# Fitting a nanobody to a group II intron maturase domain

The site on this Pseudomonadota protein, a group II intron maturase-specific domain-containing protein, posed a mixed chemical problem. Across two helical stretches and a loop, hydrophobic side chains lay among lysines, glutamates and an asparagine. A binder had to cover the greasy surface without stranding the polar groups beside it.

Target sequence: MRLKLKNVNEWARLVRNKYSLSYIWELFCAKLEGHIRYFGVSFNIERVKVFVNKAVLTLFKWLNRRSQRKSFNWEQFSLFIGKNPLPKIKVHHPLF

Starting nanobody: EVQLVESGGGLVQAGGSLRLSCVASGITIRNNQLAWYRQPPGNERDWVATIWDGKTYYADSVKGRFTVSRDNAKNTLYLQMNSLEPEDTATYYCWDLFYDIWGQGTLVTVSS

Structures and outcomes here were all computed, and no affinity was measured. Residues are numbered sequentially along each chain, with no antibody numbering scheme. Every mutation was in the nanobody, and each step was compared with the parent, the best design up to then.

## Step 1: L97M

L97 in CDR3 lay against target I81 and L86. With methionine there, the design ranked about level and the parent was kept. M97 only grazed L86, and nanobody T28 lost its hydrogen bond to target E46, suggesting that a snug fit at 97 mattered little.

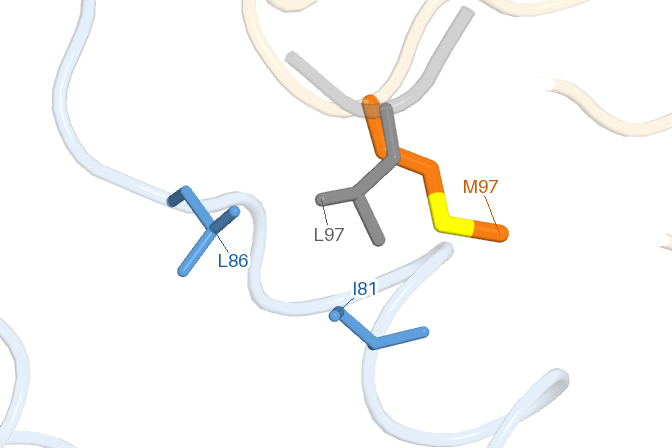
L97M near I81 and L86, with the old side chain gray, the new one orange and target residues blue. Each close-up shows one of several predicted models, with close polar atoms joined by dashes; some don't hold up in repeat predictions, and the text doesn't count them.

## Step 2: N32H/T50G/Y99F

N32 in CDR1 hydrogen-bonded to target K49, Y99 in CDR3 rested on the same lysine, and T50 in CDR2 brushed target S78. Computed binding fell sharply and the mutations were dropped. No reliable pose emerged. Disturbing two partners of K49 may have been costly, as might a flexible glycine, but these effects could not be separated.

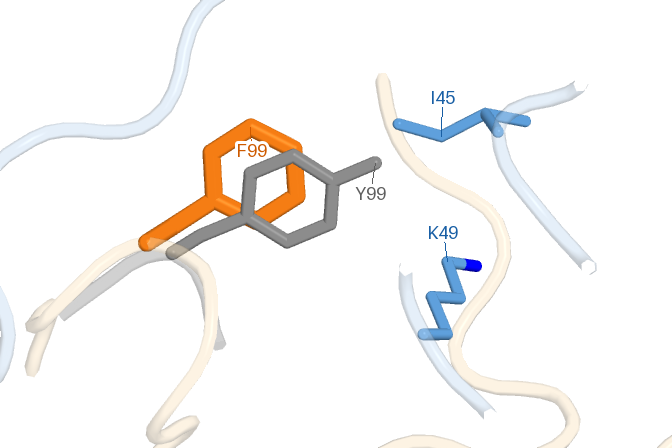
Y99F laid onto the parent's pose, with target I45 and K49.

## Step 3: Y57V

Y57 in CDR2 packed against target W74. The valine variant was predicted to bind worse and was set aside. V57 still reached W74, but nanobody Q33 and W52 each lost contact with target N53, and nanobody D53 lost its salt bridge to target K54. The cost seemed to lie in these neighbors.

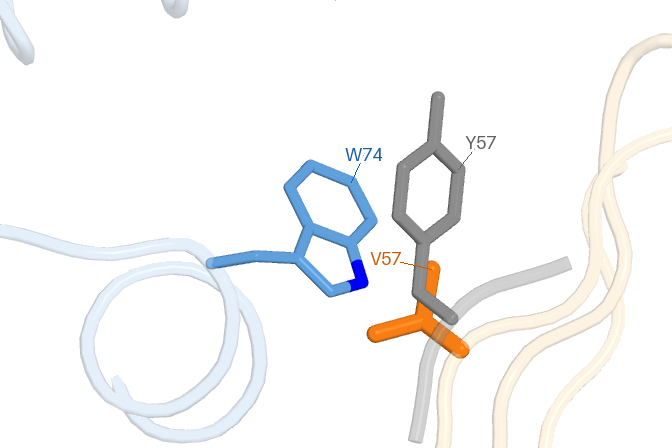
Y57V beside target W74.

## Step 4: Y57L

The same tyrosine on target W74 became leucine. This design also ranked lower, so Y57 stayed. The leucine met W74, yet nanobody Q33 and W52 again lost their hydrogen bonds to target N53. In this parent, the tyrosine may have helped position the surrounding residues.

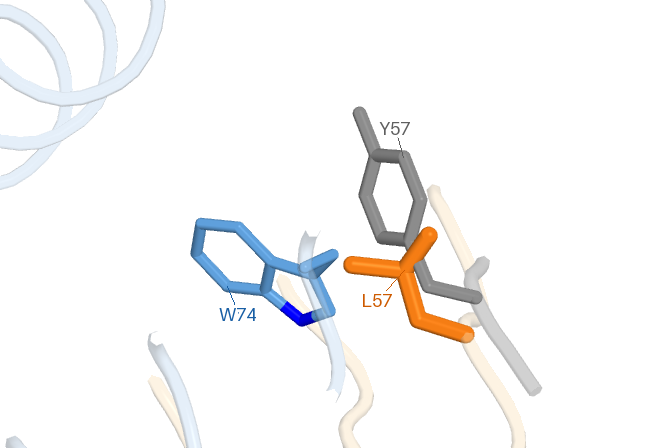
Y57L next to target W74.

## Step 5: N32T/W52T/W95S

N32 bonded to target K49. W52 in CDR2 covered target V56, L57, W74 and I81 and hydrogen-bonded to the N53 backbone, while W95 in CDR3 lay on target I81 and G82. The combination came out far behind in the prediction and was discarded. It had no dependable pose, plausibly because two large rings were removed together, though no single mutation could be blamed.

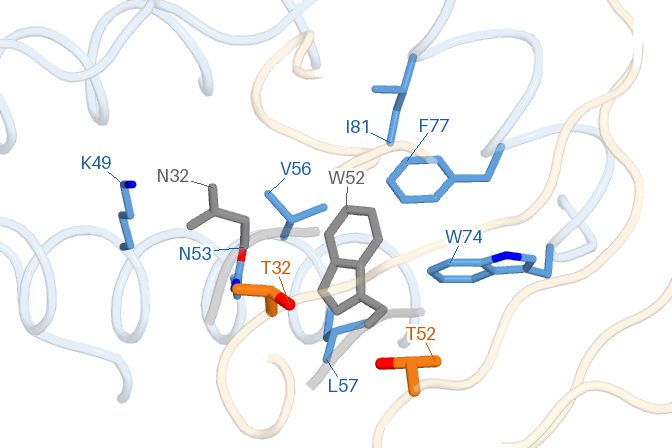
W52T and N32T, with target residues including K49, N53, V56, W74 and I81.

## Step 6: W52K

Here only W52 changed, trading its ring on the target's V56, L57, W74 and I81 patch for a lysine. This was predicted to be severely damaging, and W52 was retained. The complex could not be modelled with confidence. A charged amine probably suited that hydrophobic patch poorly, particularly with target K54 nearby.

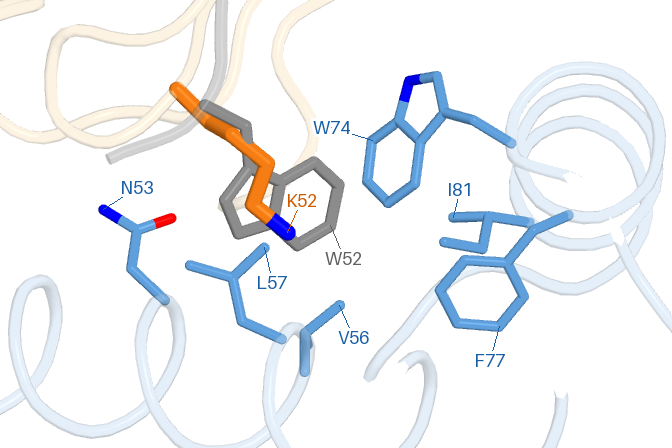
W52K among target N53, V56, L57, W74, F77 and I81.

## Step 7: N31D/Y57H/D100L

N31 in CDR1 hydrogen-bonded to target E46 and, through backbone, to N53, and it touched K49 and V50. Y57 sat on target W74, and D100 in CDR3 on target P85. The variant ranked far lower and was not kept. With no trustworthy pose to inspect, repulsion between the new aspartate and E46 remained just one possible cause.

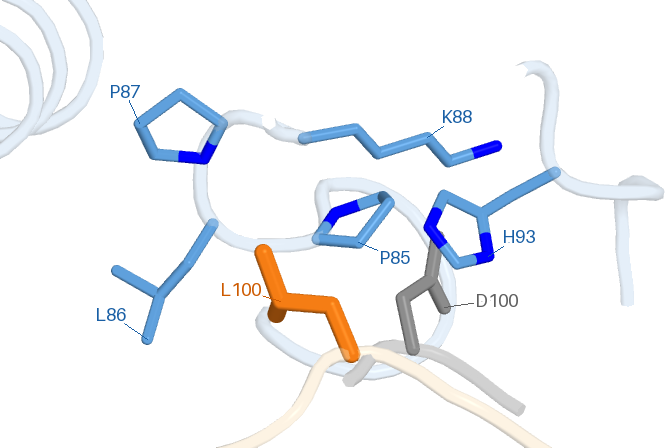
D100L by target P85, L86, P87, K88 and H93.

## Step 8: Q33W

Q33 in CDR1 touched and hydrogen-bonded to target N53. With tryptophan in its place, computed binding went up, and this design became the parent.

W33 stayed against N53 and extended over target V56, W74 and I81. Nanobody W52 now lay on target N53 and K54, without its backbone hydrogen bond. Nanobody Y37 and L97 gained packing on target S78 and V56 respectively, while T28 and N31 loosened their hold on target K49. Burying the hydrophobic patch from position 33 apparently outweighed the lost polar contacts.

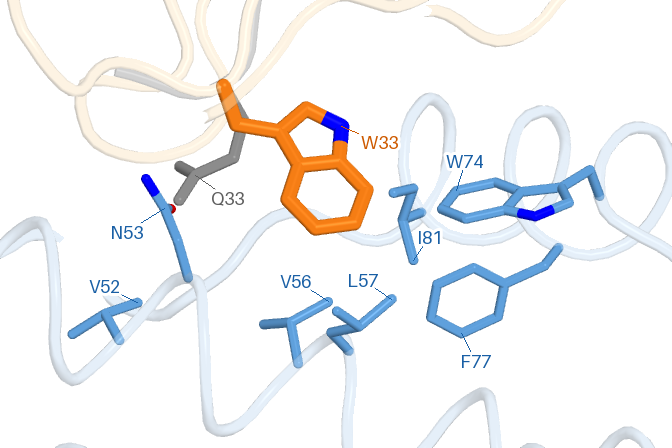
Q33W with target residues including N53, V56, L57, W74 and I81.

## Step 9: R30K

R30 in CDR1 only skimmed target E46 and K49. Lysine was predicted to be tolerated, with no gain, and the parent stood. K30 made no persistent target contact, consistent with a peripheral side chain.

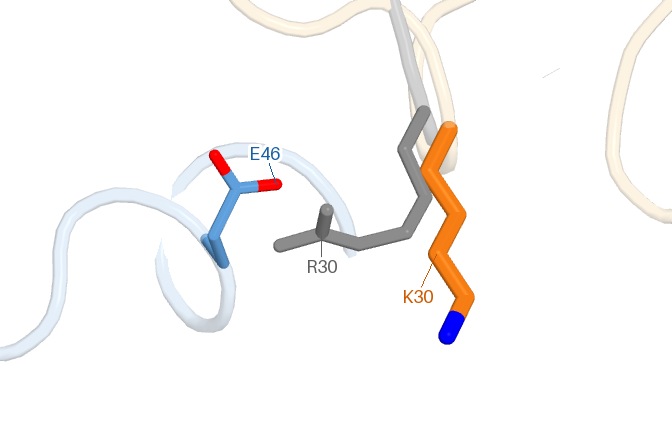
R30K near target E46.

## Step 10: D100Q

In this parent, D100 rested on target P85 and formed a salt bridge with K88. Computed binding was essentially unchanged by glutamine, which was not adopted. Q100 gave up the bridge but packed on P85 and L86 and hydrogen-bonded to the L86 backbone. Either the exchange was even or the bridge had been worth little.

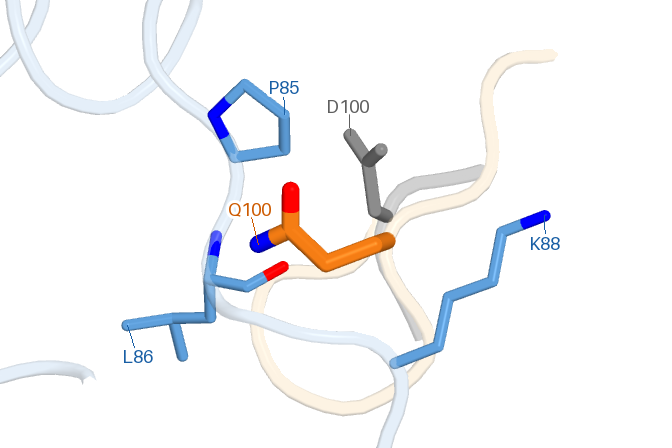
D100Q alongside target P85, L86 and K88.

## Step 11: W95I/F98M/D100N

All three positions were in CDR3. W95 covered target I81 and G82, F98 nestled among target I45, V48, K49, V52 and I89, and D100 met target P85 and K88. The variant was predicted to bind much worse and was abandoned.

I95 had no lasting contact, M98 no longer reached I45 or V48, and N100 kept only P85. Nanobody T28 and N31 also lost their bonds to target E46. Despite some new contacts from nanobody W33 and W52, the reduced aromatic coverage was a likely cause, although neither ring was replaced alone.

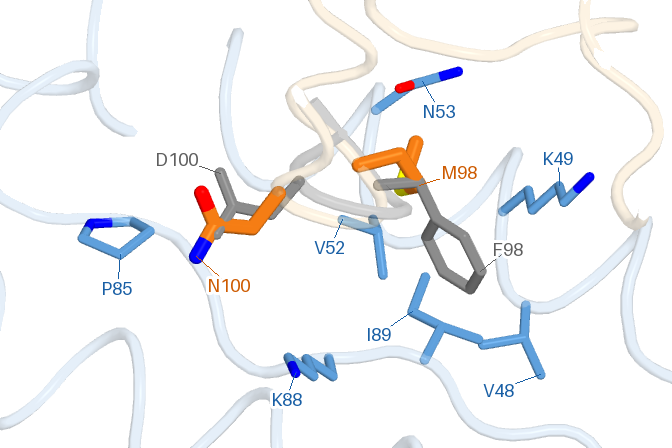
F98M and D100N, with target residues including V48, V52, I89, P85 and K88.

## Step 12: W52T/Y57P/D100N

W52 now leaned on target N53 and K54, Y57 on target W74, and D100 on target P85 and K88. Together the mutations came out ahead in the prediction, and all were carried forward.

T52 barely reached target N53 and L57, P57 kept the W74 contact, and N100 stayed on P85 without the salt bridge. Nanobody T28 and N31 regained their contacts with target K49, and framework W47 added a hydrogen bond to target S78. With W33 covering the hydrophobic patch, a smaller CDR2 may have let the binder settle better, but the credit belonged to the set.

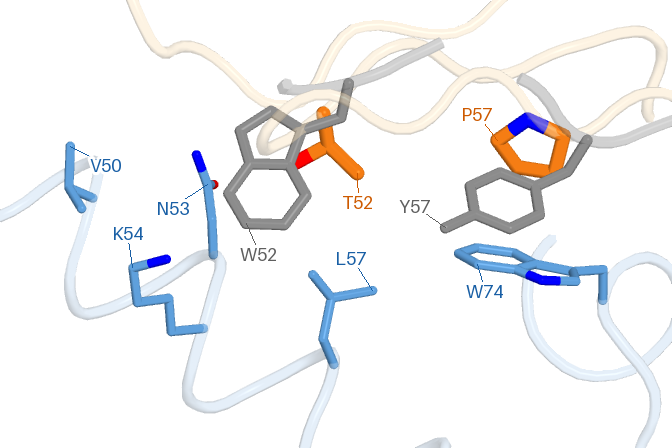
W52T and Y57P, with target V50, N53, K54, L57 and W74.

## Step 13: N31I/W33T/F98W

N31 bonded to target E46, W33 spanned target N53, V56, L57, W74 and I81, and F98 filled the hollow around target V48 and V52. Computed binding dropped steeply, leaving the parent in place.

W98 kept the phenylalanine's partners, but T33 made only a hydrogen bond to N53, and I31 could not bond to E46. Nanobody T28 lost its bonds to target E46 and K49, although R30 gained a salt bridge to E46. Uncovering the patch while weakening the polar network probably explained the fall.

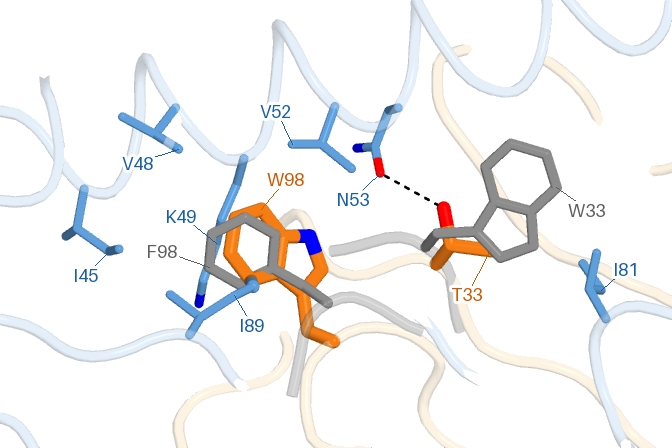
F98W and W33T, with target residues including I45, V48, V52, N53 and I81.

## Step 14: N100L

N100 touched only target P85. The leucine variant ranked lower, so asparagine remained. L100 actually packed more widely, on P85, L86 and K88, and nanobody T52 gained a hydrogen bond to target N53. The contacts did not explain the decline; this edge of the site may simply have suited polar side chains.

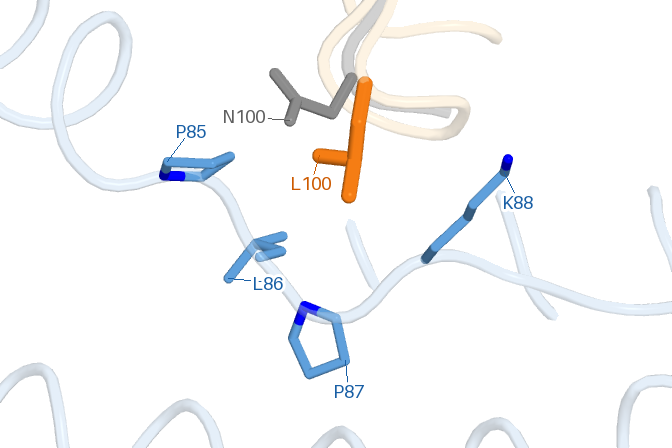
N100L against target P85, L86, P87 and K88.

## Step 15: R30P

R30 lay against target E46 and made a backbone hydrogen bond to target K49. Proline left the ranking about where it was and was not taken up. P30 still touched E46, but the backbone bond disappeared, as did the K49 contacts of nanobody T28 and N31 and the W47 bond to target S78. Those contacts were apparently dispensable here, which cast doubt on their role in step 12.

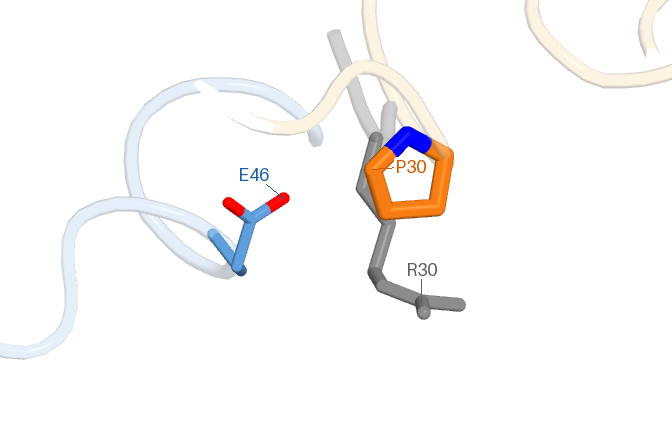
R30P beside target E46.

## Step 16: W33Q

W33, spread over target N53, V56, L57, W74 and I81, was returned to glutamine. The reversion was predicted to be damaging, and tryptophan stayed. Q33 merely grazed N53, V56 and I81, and nanobody D53 lost its packing on target L57. A salt bridge from framework E44 to target K83 did not compensate, which supported a direct role for the ring.

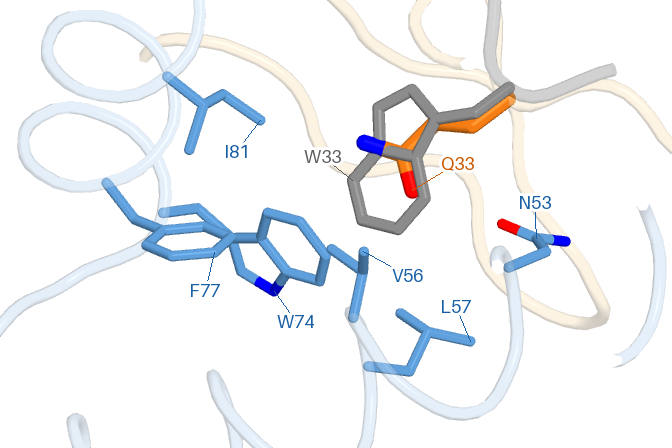
W33Q among target N53, V56, L57, W74, F77 and I81.

## The resulting design

The best design was that of step 12, carrying Q33W/W52T/Y57P/D100N. It ranked far above the start and had a confidently predicted interface.

Final sequence: EVQLVESGGGLVQAGGSLRLSCVASGITIRNNWLAWYRQPPGNERDWVATITDGKTPYADSVKGRFTVSRDNAKNTLYLQMNSLEPEDTATYYCWDLFYNIWGQGTLVTVSS

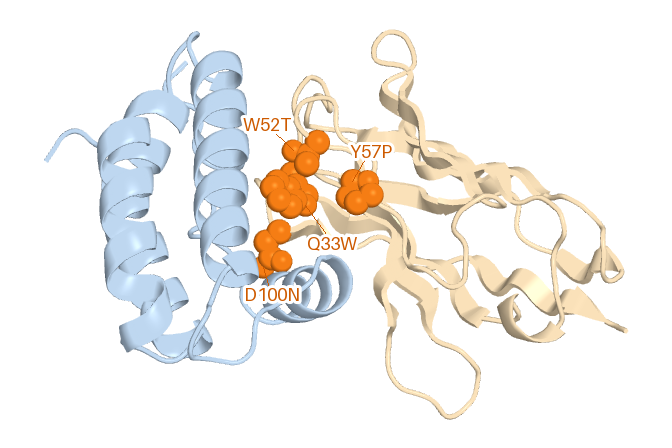
The whole final complex, with the target pale blue, the nanobody pale orange and the mutated side chains as orange spheres.

## What the predictions favored

The clearest preference was for a large aromatic over target V56, L57, W74 and I81, best supplied by tryptophan at nanobody position 33. The favored design also kept F98 in the hollow formed by target I45, V48, V52 and I89, W95 on target I81 and G82, and framework W47 and Y37 around target S78. These were never changed singly, so their individual worth remained uncertain.

At target E46 and K49, the predictions favored retaining the neutral hydrogen-bonding residues T28, N31 and N32, although some of their contacts could be spared. Nanobody D53 supplied a counter-charge to target K54. Position 100 accepted aspartate or an amide, and positions 30 and 97 tolerated the substitutions tried.

The predictions argued against a small polar residue at 33, leucine at 100 and the removal of several aromatics at once. In the starting design, they also disfavored lysine at 52 and valine or leucine at 57. Threonine at 52 and proline at 57 were predicted to be advantageous only as a set with N100, in a nanobody that already had W33.